Student: A tryptophan follows two glycines on a strand of this site in elongation factor Tu from Neisseria elongata. How does our minibinder meet it?

The target: MQCHIVWDKTWFAGKGRPCPNPVACTLYTQLHLPDGGWSVVPEFSDTPPALPSGESMAEKVYFLVESVPHELLQPGFAFNFMSGGHTVGRCTVIAPSHSG

The starting design: SKKLEKRIEELVEEILRIAKRVPSLSSVADSIKSALKSLKENGKFSVKFKIKRKGKTKTHEFAPKPGKDIASAIVDVLEQIKDLLEDVEEEEQ

Predicted complex (target, then binder):
Amino acid sequence: MQCHIVWDKTWFAGKGRPCPNPVACTLYTQLHLPDGGWSVVPEFSDTPPALPSGESMAEKVYFLVESVPHELLQPGFAFNFMSGGHTVGRCTVIAPSHSG
Amino acid sequence: SKKLEKRIEELVEEILRIAKRVPSLSSVADSIKSALKSLKENGKFSVKFKIKRKGKTKTHEFAPKPGKDIASAIVDVLEQIKDLLEDVEEEEQ
């Protein structure tokens, strides 16, 4: 599964920073639900697709812990990209395209 | 590397200081110590702890991506933990 991320431009502007543009790396975030949080990782290609500023595409997204229902990662599932306890973006799981 | 090991030590010290001064984070210190022991003994790092937020107890689980870059992944996880604990501390003050 791929993951489309829309970064919170207002939050990053408040920090005096541009929105992330990850390339050839792994980021760490958590899925936050009412009962807790679980590590989830988006992985980024060394050749990510060209997207508007403030958007990114992770070529893979997955959970690192077994206690979460892994079947949640289906096309259309959306969750907040967390930095600690702050929402800094919105993630949407998507199916791989024909290009990939 | 010695740079990543030093950073891990710094982050652990910062996390333990926050956990000591914030009562709702009382389980964090034991969880961090257990994760470090498991890393040393088994080569696996995982952190699971409970925190109280808005009158509810929430369980957080953290794990790094396994592989060759495990030290860098542990730093990233510890930074996420520290940021979460700082937000809990700020919320309580």

Tutor: The binder's second strand pairs with the target strand carrying Trp38, while its third helix lies against target Tyr28 and the loop around Gly84. Every structure and binding outcome here is computed, not measured.

Student: Is the D87T variant predicted to bind less well than the start?

Tutor: No, better binding is predicted, and it becomes the current lead. On the third helix, threonine keeps aspartate's hydrogen bonds to the target's Gly85 backbone and His86, though it packs less against His86. A neutral hydroxyl may be cheaper to shield from water than a charge.

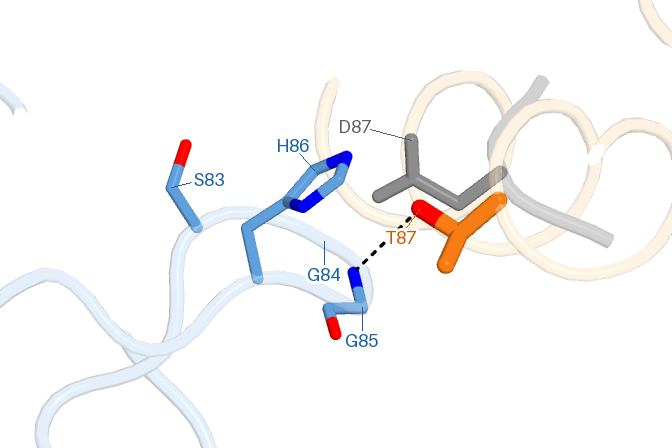
D87T near target Gly85 and His86, with the old side chain gray, the new one orange and target residues blue. Throughout, dashed lines are the polar contacts of just the one model drawn; the text counts only contacts that most of the models share.

Student: How does the H60F substitution alter the interaction?

Tutor: It is predicted to leave it essentially unaltered, so the lead stays. On the second strand, phenylalanine gives up histidine's hydrogen bond to target Gln30, keeps contact with His32 and Gly37, and adds Gly36. The extra packing may offset the lost bond.

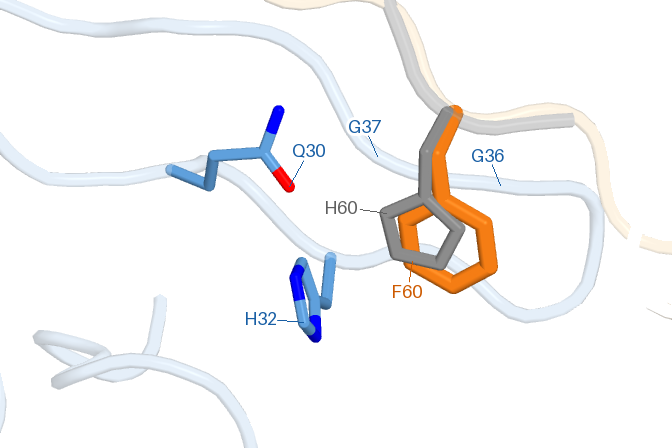
H60F with target Gln30, His32, Gly36 and Gly37.

Student: Is binding preserved in the F62L variant?

Tutor: No, predicted binding is reduced. Leucine still touches target Gln30, but its strand neighbors His60 and Glu61 lose their hydrogen bonds to that residue. Despite new contacts elsewhere, the smaller side chain seems to seat the strand less well.

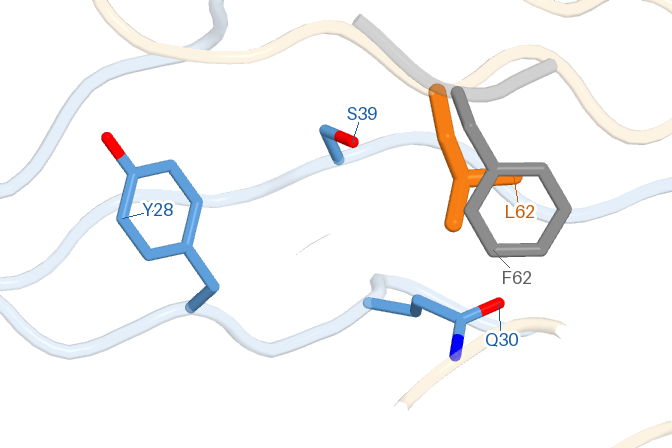
F62L with target Tyr28, Gln30 and Ser39.

Student: Is E61A expected to bind less well than the current lead?

Tutor: Yes, much weaker binding is expected. Alanine retains the backbone pairing with target Gly37 and Ser39 but cannot make glutamate's hydrogen bond to Ser67. Binder Gln80 also loses its bond to target Tyr28. Strand pairing alone appears insufficient.

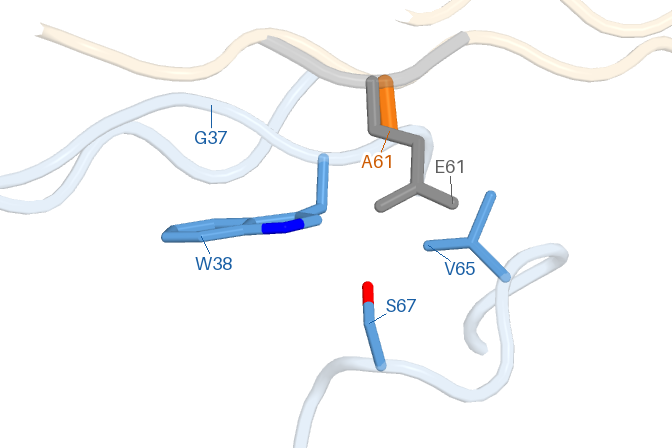
E61A with target Gly37, Trp38, Val65 and Ser67.

Student: What do K58R, K65I and D83H together do to the interaction?

Tutor: They greatly diminish it in the prediction, leaving no reliable placement. In the lead, binder Lys58 rests against target Pro34 and Asp35, loop residue Lys65 hydrogen bonds to Thr26, and helix residue Asp83 only grazes the target. Isoleucine cannot make lysine's side-chain bonds, but the blame cannot be assigned.

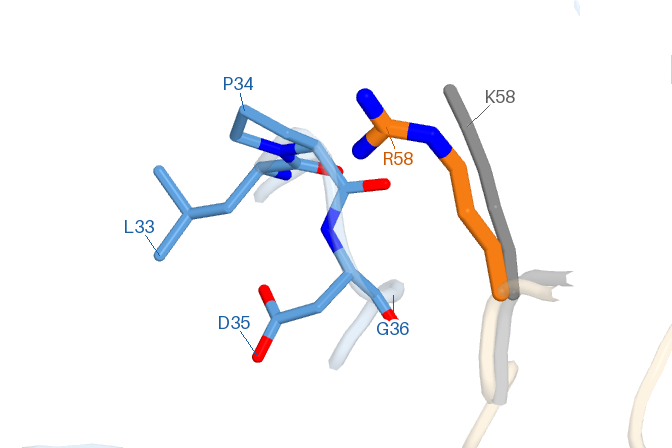
K58R near target Pro34 and Asp35, with the variant laid onto the earlier design's pose.

Student: Is binding preserved with D83H alone?

Tutor: Yes, predicted binding is essentially preserved, and the lead is unchanged. Like aspartate, histidine only skims target Ser83, Gly84 and Gly85. That points to the other substitutions, or the combination, as the cause of the previous loss.

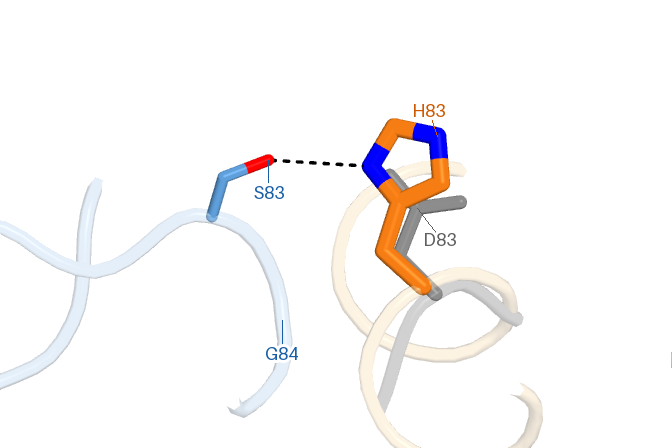
D83H beside target Ser83 and Gly84.

Student: Is weaker binding predicted for K58F?

Tutor: Yes, far weaker binding is predicted. Phenylalanine touches the same target residues, Pro34 and Asp35, while binder Gln80 loses its bond to target Tyr28. Lysine's charge may suit the acidic turn, though the contacts do not explain so large a drop.

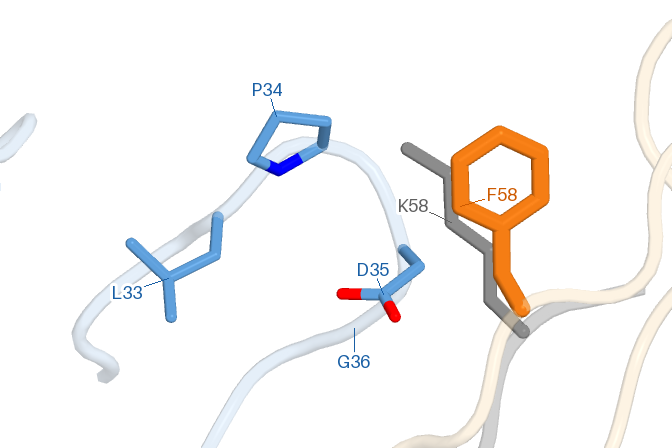
K58F with target Pro34, Asp35 and Gly36.

Student: How do K56L, F62L and P66N alter the interaction?

Tutor: The modelled interaction is diminished. Binder Leu56 just reaches target Pro34, and Asn66 loses proline's faint contact with target Tyr62 and Leu64. Binder His60 and Glu61 again lose their bonds to target Gln30, as with F62L alone, so that substitution could account for the decline.

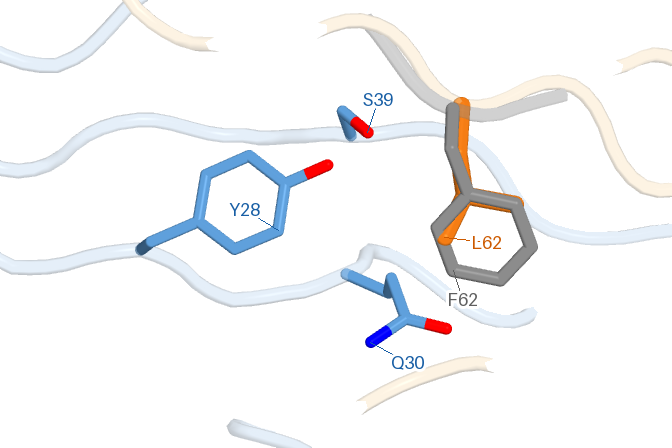
F62L in this variant, with target Tyr28, Gln30 and Ser39.

Student: Does binding survive R53Y, H60E and P66Q?

Tutor: No, it is predicted to fall sharply, and the binder cannot be placed with confidence. Binder Arg53 and Pro66 are marginal contacts in the lead, whereas His60 lies against target His32 and Gly37. A charge may suit that surface poorly, but this variant does not isolate it.

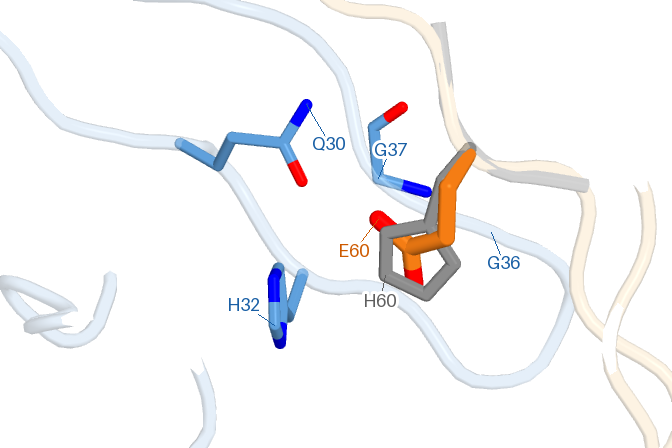
H60E near target Gln30, His32 and Gly37, with the variant laid onto the earlier design's pose.

Student: Is F62I expected to bind less well?

Tutor: Yes, far less well in the model, with no dependable pose. Isoleucine is hydrophobic and usually comfortable in strands, yet it fares worse than leucine. The surface by target Gln30 seems to want phenylalanine's flat ring, and branching near the backbone may add to the mismatch.

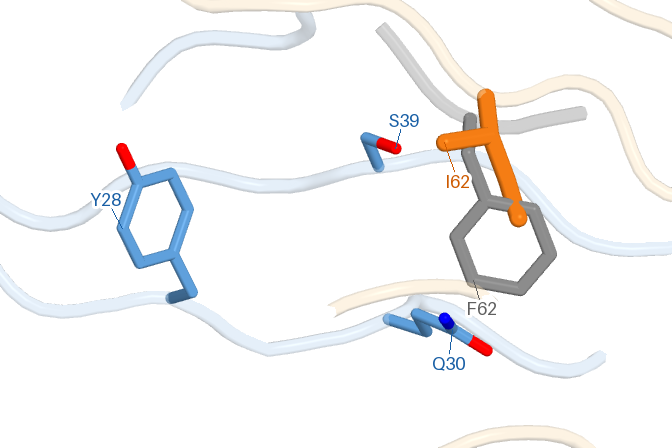
F62I with target Tyr28, Gln30 and Ser39.

Student: What is the effect of L84H, T87L and E90N?

Tutor: The predicted interaction is greatly diminished, and the binder's position becomes uncertain. In the lead's third helix, Leu84 covers target Gly84, Thr87 bonds to Gly85 and His86, and Glu90 brushes His86. The variant makes a nonpolar contact polar and removes a bonding hydroxyl, and either could matter.

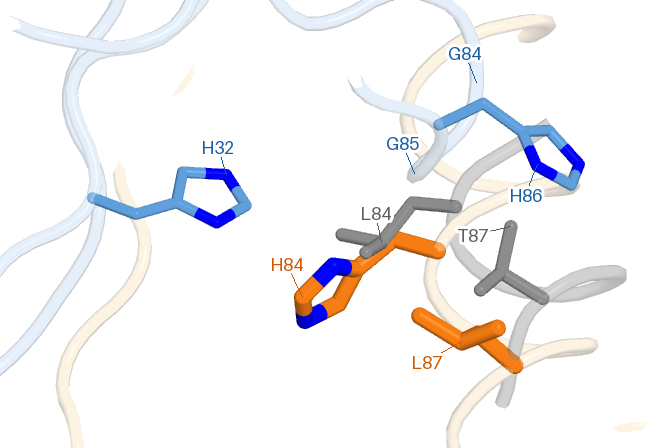
T87L and L84H with target His32, Gly84, Gly85 and His86.

Student: Is binding preserved with T59S, H60K and D83L?

Tutor: No, it is computed to be much reduced, without a trustworthy pose. Binder Thr59 pairs with target Asp35 and Gly37 through its backbone, which serine could also do, and Asp83 is peripheral. This is another poor variant with a charge replacing binder His60, which is suggestive but not proof.

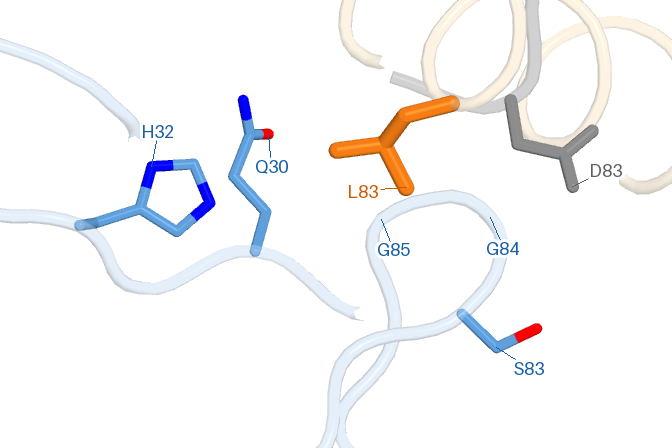
D83L with target Ser83, Gly84 and Gly85.

Student: Is P64V predicted to bind less well than the current lead?

Tutor: No, it is predicted to bind better, and it becomes the lead. At the end of the second strand, proline only grazes target Tyr28, whereas valine sits against it. Binder Lys65 trades its bond to target Thr26 for a backbone bond to Tyr28 and a salt bridge with Glu43. Valine's preference for strands may allow this rearrangement.

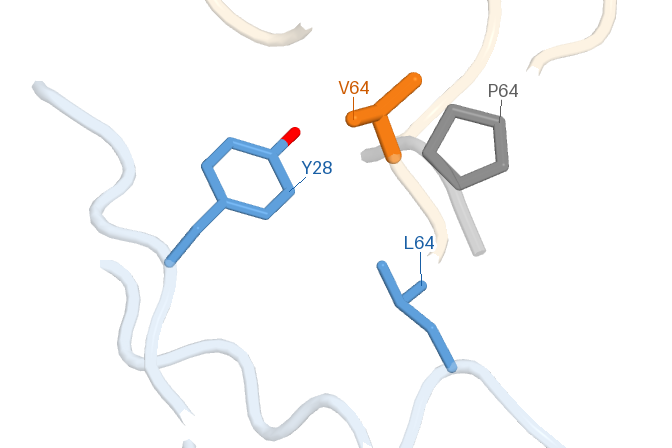
P64V with target Tyr28 and Leu64.

Student: How do S24A, H60F and Q80Y alter the interaction?

Tutor: The predicted interaction is enhanced, and all three carry forward. Binder Gln80 touched target Ser83 and Gly84 and bonded to the Tyr28 backbone; tyrosine instead lies against Gln30, His32 and Met82 and hydrogen bonds to His32. Binder Phe60 covers target Gly36 and Gly37, and Phe62 gains Gly37 and Trp38. Since binder position 24 makes no lasting contact and H60F was neutral earlier, tyrosine is the likeliest contributor, though it is never tested alone.

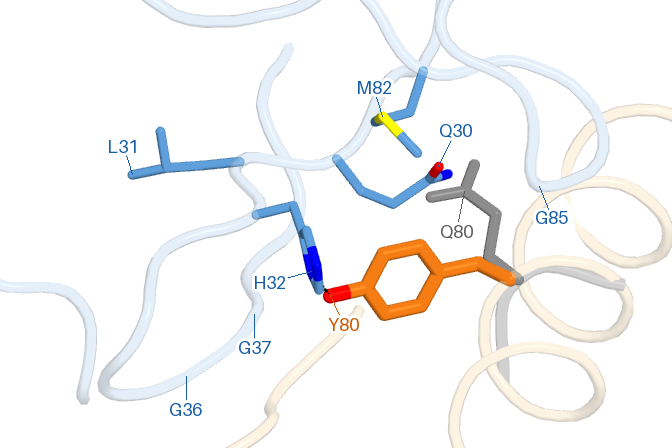
Q80Y with target Gln30, His32 and Met82, with the old binder laid onto the new pose.

Student: Is binding preserved with T59S, F62L and V77L?

Tutor: No, predicted binding is reduced. Binder Ser59 keeps the backbone pairing, and Leu77 meets target Gln30 more fully than valine did. But where binder Phe62 spanned target Gln30, Gly37, Trp38 and Ser39, leucine retains only Trp38, and binder Asp76 loses its bond to Gln30. This fits the earlier cost of removing that ring.

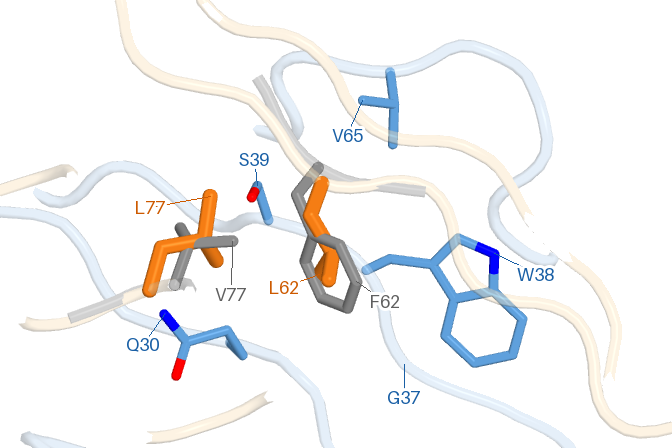
F62L and V77L with target Gln30, Gly37, Trp38 and Ser39.

Student: Are F60Y, E61K and Y80K expected to weaken binding?

Tutor: Yes, much weaker binding is expected. Binder Tyr60 covers the same glycines as phenylalanine. Lys61 still bonds to target Ser67 but loses glutamate's bonds to the Glu66 and Ser67 backbone. Lys80 leaves target Gln30, His32 and Met82 for Tyr28 and Ser83. Both lysines are plausible causes, and their effects cannot be separated.

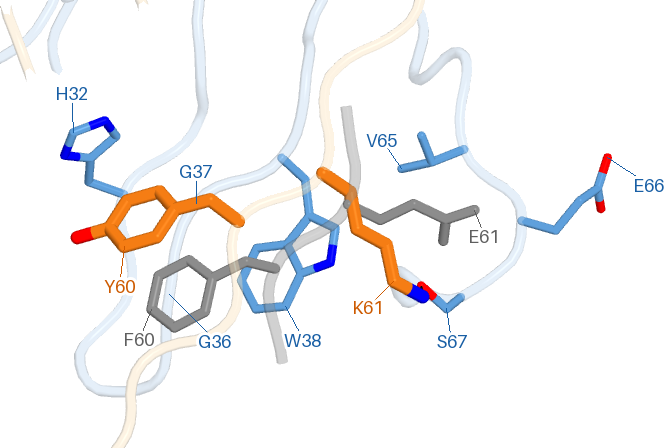
E61K and F60Y with target Gly36, Gly37, Glu66 and Ser67.

Student: Which design is best overall?

Tutor: The one carrying D87T, P64V, S24A, H60F and Q80Y. It is predicted to bind far better than the start, with a confidently modelled interface.

Its sequence: SKKLEKRIEELVEEILRIAKRVPALSSVADSIKSALKSLKENGKFSVKFKIKRKGKTKTFEFAVKPGKDIASAIVDVLEYIKDLLETVEEEEQ

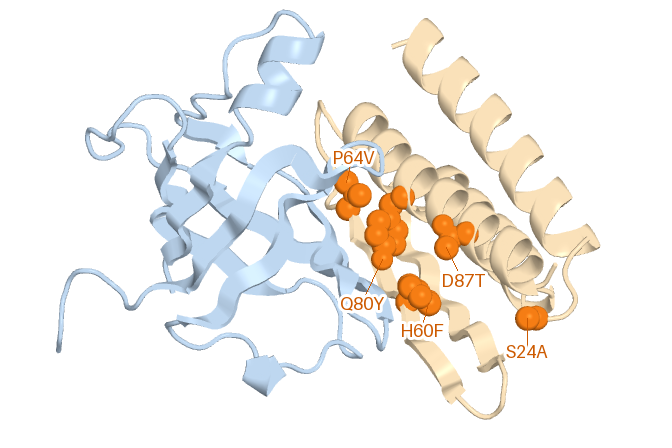
The final complex, with the target pale blue, the binder pale orange and side chains that differ from the start as orange spheres.

Student: So what does this target want from a binder?

Tutor: The predictions favor a strand whose backbone, at binder positions 59, 61 and 63, pairs with target Asp35, Gly37 and Ser39. Along it they favor Lys58 by the acidic turn, a ring at 60 over the glycines, Glu61 toward the Ser67 loop and Phe62 between Gln30 and Trp38. Binder Val64 then meets target Tyr28, and Lys65 reaches Glu43.

On the helix, they favor Tyr80 against target His32 and Met82, with Asp76 bonding to Gln30 and Ser83. Threonine at binder position 87 helped early, though it is not among the final contacts. They disfavor phenylalanine at 58, alanine at 61, and leucine or isoleucine at 62. Charges at 60 and lysine at 61 or 80 also look unfavorable, but only on evidence from combined substitutions.